How does a binder grip helices whose surface is largely glycine, alanine and aliphatic side chains, with charged residues at either end of the site? That is the problem posed by this methyl-accepting transducer domain-containing protein from the Patescibacteria group.

Target sequence: MLSKLAEEARDSLVSTVKGADDVLDALRGAVKGQVTGALKDVADVATTGLDSVVDVVSGAVSGAGEIGASVVSVAKNSVMAAVNAVSDAGGNVLTAVRKAAHGAVSGAADTGTDLGEVAVSAVEGAMEVAGKVGAGTTDVVRESVVGVIRAADDIGSEAGSVVRKALLSAAALPHDVIEAAVKGVEKEEK

Starting minibinder, 63 residues: PSPEEGALKLVEMFIRLTRARIRVVERRIRERPSESDRAELRMQRANLRHLERVRRRLRRAIA

Predicted structure:
């Protein structure tokens, strides 16, 4: 009797973890669908712009914060999905990377989540999608770093410092490429 | 709200958005058939089915 209750509680916890991964997969597909639709609508109006990438990614990340879902995981997956959608549409992939990374940090601004963790996860997402979209890893790292730093600087100087420090100390990222990208953004701002 | 309740609200929002997009694409195909729109429709319908499956799972977890 009691061991059966313990088994049922354990099975519920396992199901919840599997459910979270499936929720993230469904959300990734949905983000890709919304970006695809927005890009086709812009082309029909004869105006080309990837600002819809920022809005869709920012909305997904902000929504994750409102509902207590993993902001870091949604940021990574939303960047991957948005870049994939732009690639499928024949758009500029590197611009999509920069804008998606920007949207991820902007969307996380009021979620209480560490913006450094969000920025690192956005860069990781860009690296993960690079092969699928035919982009070089170095190029996507550079563009995603530009995107997250600009978004953080728009939030404020403390956010900009937090993001730069997190990028430079992230063990999973290629340090030499990250350092060059961060220094390049600093030159541009001067 | 609980993580399951929050996830359910987000999934339901994307279900509404996806259904609205499907209606737009279906109308375009009727007016001017194109393979681009047919490919999008297939993708959007697959997304909707996945979201609906996840919604059912979340509803059971909450009930």

The binder lays two helices against the site. Each candidate edits the running best, initially the starting design, and is compared with it. All structures and binding outcomes here come from computational prediction, not from measurement.

## Candidate 1

Problem. What follows from editing the binder's Leu10 to Ile in helix 1 and His50 to Tyr in helix 2?

Solution. Predicted affinity is lower, and both edits are dropped. Leu10 rests against target Leu27, while His50 hydrogen-bonds to target Asp22 and lies against Asp25 and Ala26. The candidate has no reliable placement, so neither the altered branching nor the larger ring can be singled out.

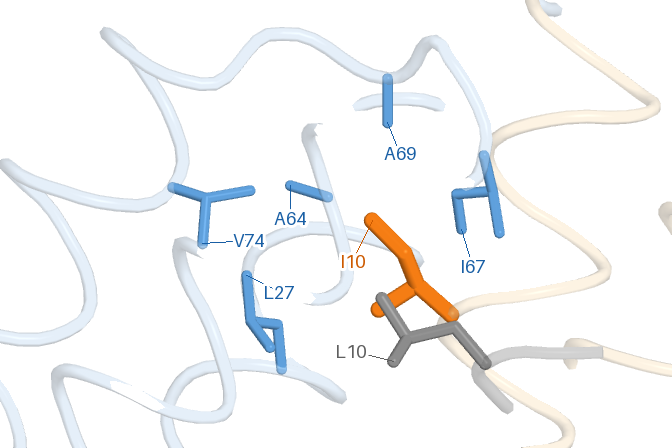
Leu10 to Ile, with the old side chain gray, the new one orange, and target residues including Leu27, Ile67 and Val74 blue. Each close-up shows one of several predicted models, with close polar atoms joined by dashes; the text goes by what most predictions agree on, which may be fewer bonds.

## Candidate 2

Problem. How does the binder respond to changing Leu17 to Pro, within helix 1?

Solution. Computed binding goes up sharply, making this the running best. Leu17 packs against target Gln34, which Pro17 only grazes, and binder His50 gains packing against target Asp22. Proline often bends a helix and may adjust how the binder sits, but the contacts alone do not explain so large a gain.

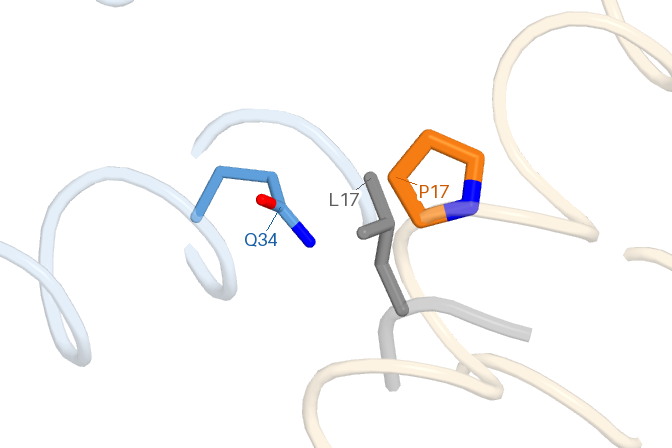
Leu17 to Pro beside target Gln34.

## Candidate 3

Problem. Farther along helix 1, what is the effect of Arg28 to His?

Solution. Predicted affinity is about the same, and Arg28 stays. Its salt bridge to target Asp41 disappears with the shorter histidine, which finds no lasting contact. The bridge appears dispensable, perhaps because binder Arg21 also pairs with that aspartate.

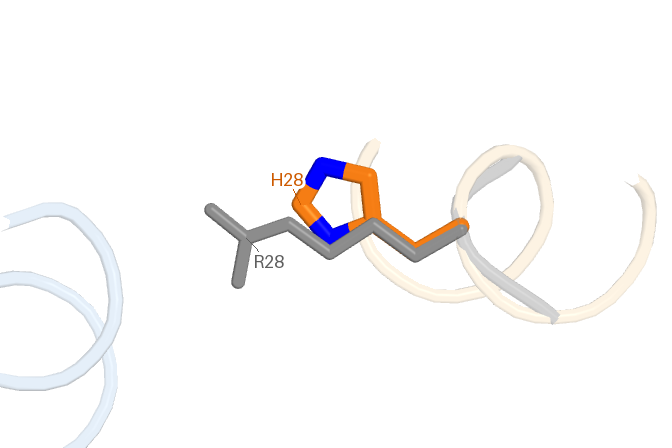
Arg28 to His, with the old binder overlaid on the new pose and no target residue near enough to draw.

## Candidate 4

Problem. Take Ala7 to Phe in helix 1 and Gln44 to Ser in helix 2. Where does computed binding go?

Solution. It holds roughly level, and neither edit is kept. Phe7 retains alanine's contact with target Val23 and adds target Ala20, while binder Phe14 gains target Ala60. Ser44 loses glutamine's packing and hydrogen bond at the backbone of target Gly33. Gain and loss may cancel, or both may be small.

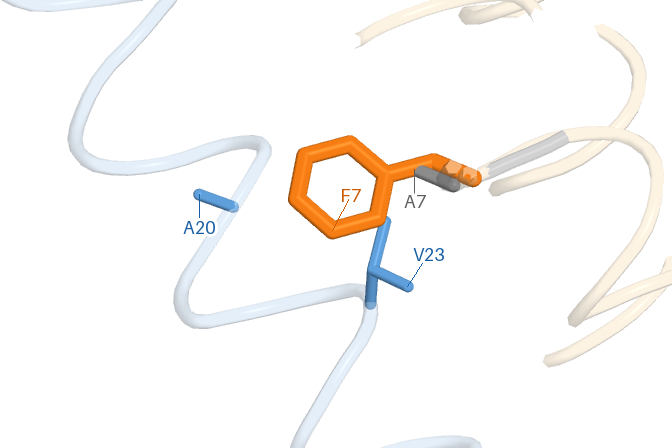
Ala7 to Phe with target Ala20 and Val23.

## Candidate 5

Problem. What does Val54 to Ala, in helix 2, do?

Solution. Predicted affinity is much lower, so Val54 remains. Valine fits against target Asp22 and Val23, whereas alanine scarcely reaches Val23. Binder His50 also loses its hydrogen bond and packing with target Asp22, and binder Arg57 its hydrogen bond to the target's Gly19 backbone. Valine's two methyl groups seem to seat this whole stretch of helix.

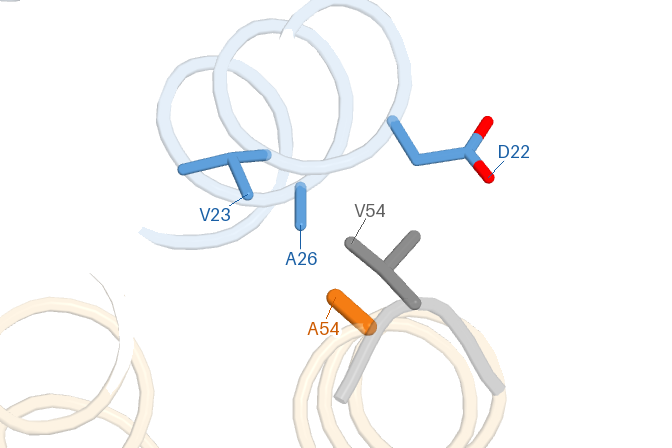
Val54 to Ala with target Asp22, Val23 and Ala26.

## Candidate 6

Problem. How does Arg21 to His in helix 1 fare alongside Arg53 to Tyr in helix 2?

Solution. Computed binding goes down steeply, and the pair is discarded. Arg21 lies against target Gly37 and forms a salt bridge with target Asp41, while Arg53 has no stable partner on the target. No dependable complex emerges after editing. Losing Arg21's reach and charge is the likelier cause, though it is not isolated.

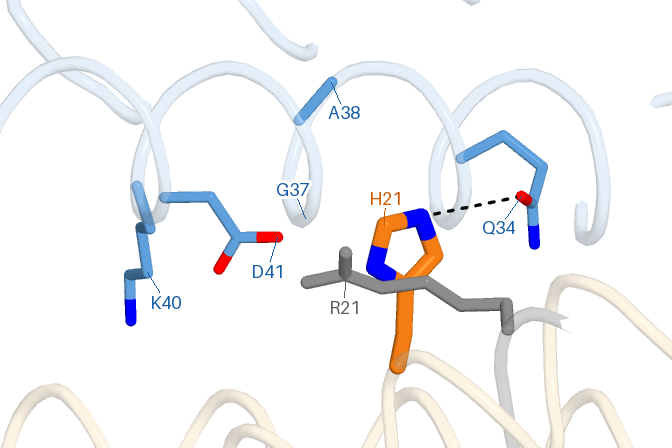
Arg21 to His near target Gly37, Lys40 and Asp41.

## Candidate 7

Problem. What happens when Arg28 to His in helix 1 accompanies Val54 to Tyr in helix 2?

Solution. The result is far lower predicted affinity, and the running best stands. Arg28 pairs with target Asp41 and Val54 meets target Asp22 and Val23, but the edited binder's position is uncertain. Since His28 alone changes little, suspicion falls on tyrosine, probably too bulky for the space valine fills.

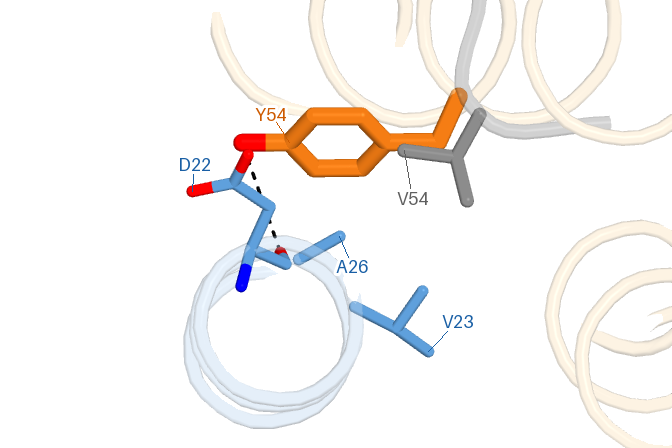
Val54 to Tyr with target Asp22, Val23 and Ala26.

## Candidate 8

Problem. Helix 2 receives Leu51 to Lys and Arg57 to Tyr. What results?

Solution. Computed binding goes down a long way, and neither edit survives. Leu51 covers target Ala26 and Ala30, and Arg57 bonds to target Asp22 and the Gly19 backbone. The replacements cannot be placed with confidence. Burying a lysine charge against two alanines would plausibly be costly, although tyrosine may contribute.

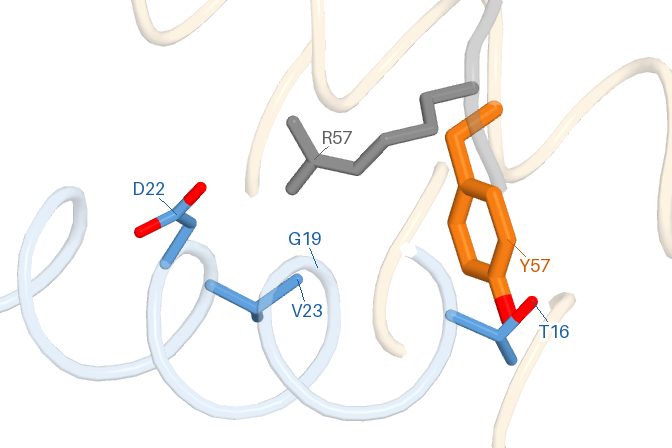
Arg57 to Tyr near target Gly19, Asp22 and Val23.

## Candidate 9

Problem. What comes of Leu10 to Gln in helix 1 with Gln44 to Glu in helix 2?

Solution. Predicted affinity is lower, so both are set aside. Leu10 contacts target Leu27 and Val74. Gln10 keeps the first, trades the second for target Gly63 and Ile67, and hydrogen-bonds to the target backbone at Ala60 and Ala64. Glu44 still touches target Gly33 but loses the backbone hydrogen bond, which a carboxylate cannot donate. Either that loss or burying a polar amide at position 10 could outweigh the new bonds.

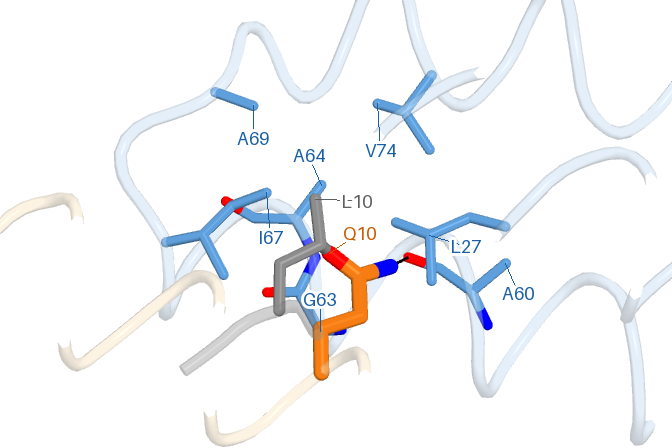
Leu10 to Gln among target residues including Leu27, Ala60, Ala64 and Val74.

## Candidate 10

Problem. Consider Gly6 to Arg in helix 1 and Arg57 to Ser in helix 2. How does the design fare?

Solution. Computed binding goes up, and both edits enter the running best. Gly6 skims target Ala69, and Arg6 lightly meets both it and target Gly68. Ser57 gives up arginine's salt bridge to target Asp22 and hydrogen bond to target Gly19, and binder His50 stops packing against that aspartate. These contacts do not explain the gain; replacing glycine may steady helix 1.

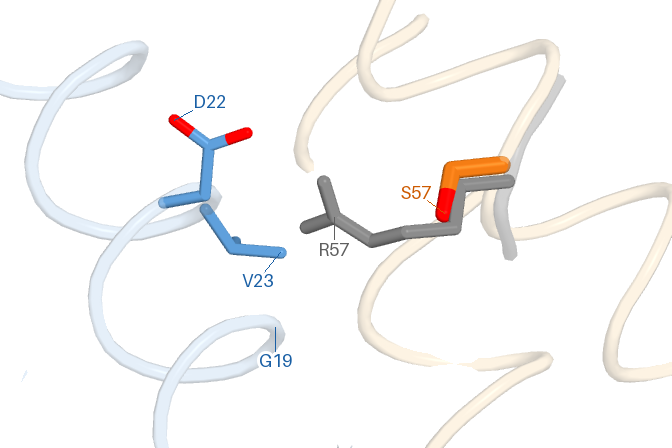
Arg57 to Ser with target Gly19, Asp22 and Val23.

## Candidate 11

Problem. In the binder's opening loop, what do Pro1 to Ser and Ser2 to Thr do?

Solution. Predicted affinity is higher, and this becomes the running best. Neither position holds a steady contact with the target before or after, so their contacts offer no explanation.

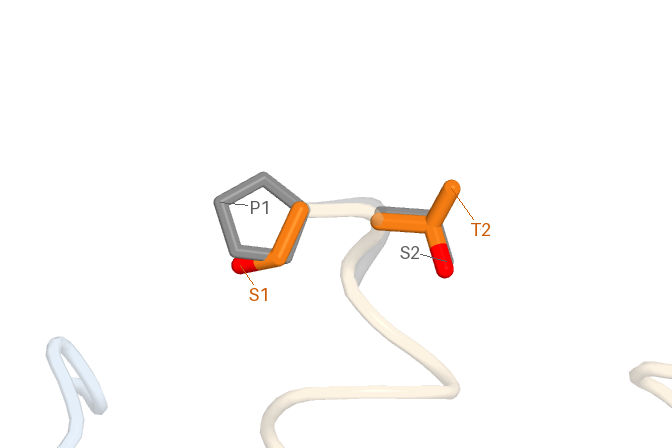
Pro1 to Ser and Ser2 to Thr, with no target residue close enough to show.

## Candidate 12

Problem. What is the outcome of Phe14 to Lys, in helix 1?

Solution. Computed binding goes down heavily, and Phe14 is retained. Its ring covers a nonpolar patch formed by target Leu27, Ala30, Val31 and Ala60. With lysine, the binder finds no convincing pose, probably because a flexible, charged side chain cannot replace a broad hydrophobic face there.

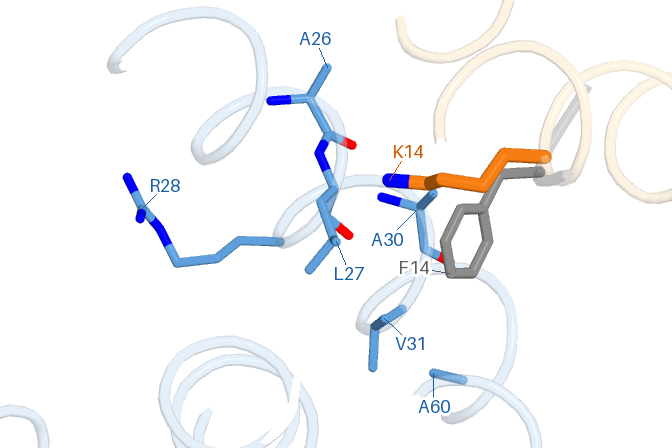
Phe14 to Lys, overlaid on the earlier design's pose, near target Leu27, Ala30, Val31 and Ala60.

## Candidate 13

Problem. Combine Val11 to Ile in helix 1 with His50 to Phe in helix 2. What happens?

Solution. Predicted affinity barely moves, and the running best is unchanged. Ile11 packs against target Val23, which valine only brushes. Phe50 exchanges histidine's hydrogen bond to target Asp22 for packing and still covers target Asp25 and Ala26. The edits could be individually neutral or could offset each other.

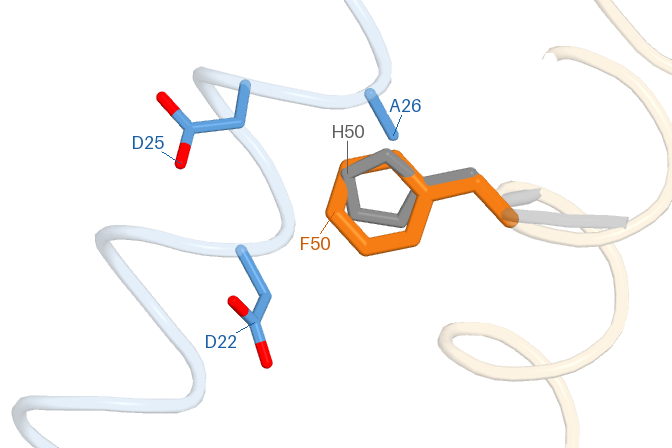
His50 to Phe with target Asp22, Asp25 and Ala26.

## Candidate 14

Problem. What does His50 to Phe do alone?

Solution. Computed binding is essentially unchanged, and His50 stays. The phenyl ring again lies on target Asp22, Asp25 and Ala26 without the hydrogen bond, and binder Leu10 picks up target Ala69. Packing can apparently stand in for that bond, and the comparison suggests Ile11 is also near neutral.

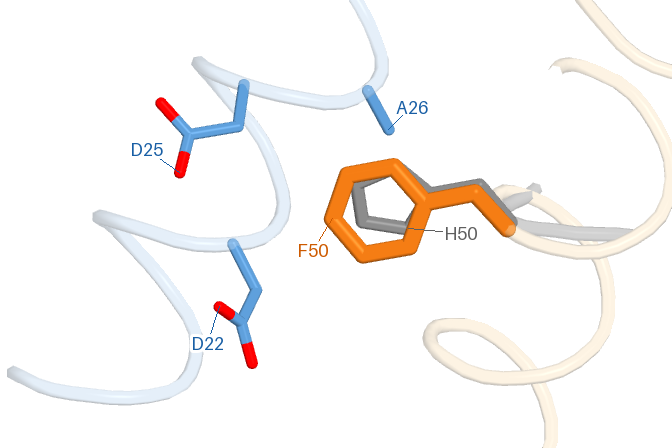
The single edit His50 to Phe beside target Asp22, Asp25 and Ala26.

## Candidate 15

Problem. Within helix 1, how do Phe14 to Ile and Arg21 to Leu fare together?

Solution. Predicted affinity is far lower, and neither is carried forward. Phe14 spans the patch around target Leu27 and Val31, while Arg21 bonds to the target's Gly37 backbone and Asp41. The edited complex is too uncertain to assign contacts. Isoleucine offers less surface and leucine cannot make arginine's polar bonds, so either could be responsible.

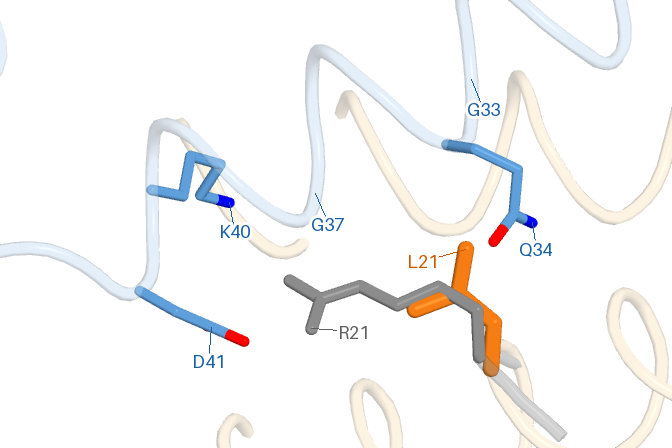
Arg21 to Leu, overlaid on the earlier design's pose, near target Gly37, Lys40 and Asp41.

## Candidate 16

Problem. What follows from Lys9 to Pro in helix 1 and Leu58 to Gln in helix 2?

Solution. Computed binding goes down greatly, and both edits are rejected. Pro9 touches target Ile67 as lysine does. Gln58, like leucine, just reaches target Val23, and also grazes target Gly19. Such similar contacts do not explain the fall. Proline may distort the helix unfavorably here, or glutamine may weaken the binder's own core.

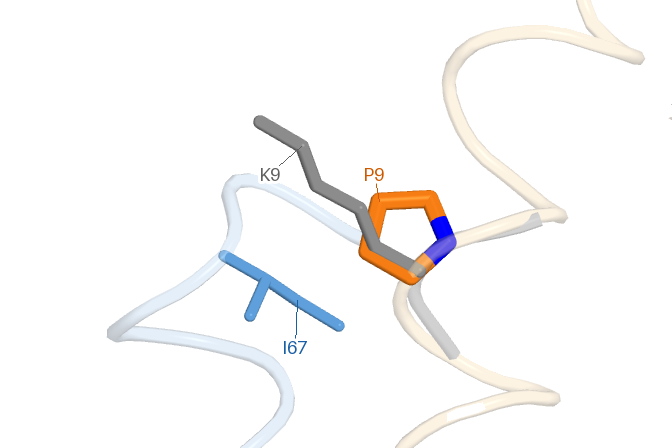
Lys9 to Pro beside target Ile67.

## Candidate 17

Problem. What is the effect of Val11 to Ile in helix 1 with Arg55 to Gln in helix 2?

Solution. Predicted affinity stays about level, so neither is adopted. Ile11 again sits more fully against target Val23 than valine does, to no evident benefit. Position 55 has no persistent target contact with either side chain.

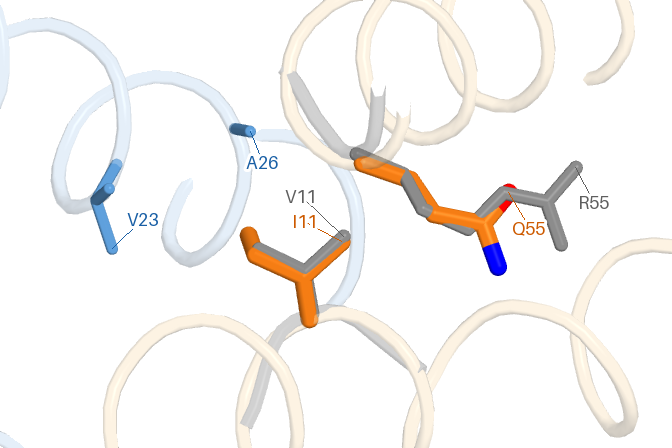
Val11 to Ile and Arg55 to Gln, with target Val23 and Ala26.

## What the target wants

The overall best carries Pro1 to Ser, Ser2 to Thr, Gly6 to Arg, Leu17 to Pro and Arg57 to Ser. Its predicted affinity is far higher than the starting design's, and its interface is modelled with confidence.

Final sequence: STPEERALKLVEMFIRPTRARIRVVERRIRERPSESDRAELRMQRANLRHLERVRRSLRRAIA

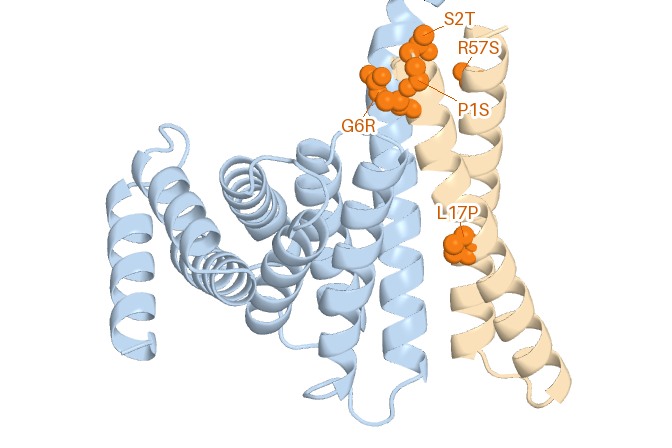
The final complex, with the target pale blue, the binder pale orange and side chains that differ from the start as orange spheres.

The predictions favor a closely fitted nonpolar center. Single edits support the binder's aromatic Phe14 over target Leu27, Ala30, Val31 and Ala60, and its medium-sized Val54 against target Asp22 and Val23. Paired edits suggest, less firmly, keeping leucines at binder positions 10 and 51 and the long, positive Arg21 facing target Asp41.

Around this center, binder Arg6, Gln44 and Asn47 hydrogen-bond to the backbone of target Gly68, Gly33 and Gly29 respectively. Binder Asp37 and Glu40, never edited, pair with target Lys40. Binder position 50 accepts histidine or phenylalanine, and the salt bridges from positions 28 and 57 appear optional.

The predictions also favor Pro17 and the edited opening loop, for reasons the contacts leave open, so proline is no general recipe. They disfavor charge in the nonpolar center, shrinking or greatly enlarging Val54, and probably replacing Arg21 with a shorter, neutral side chain.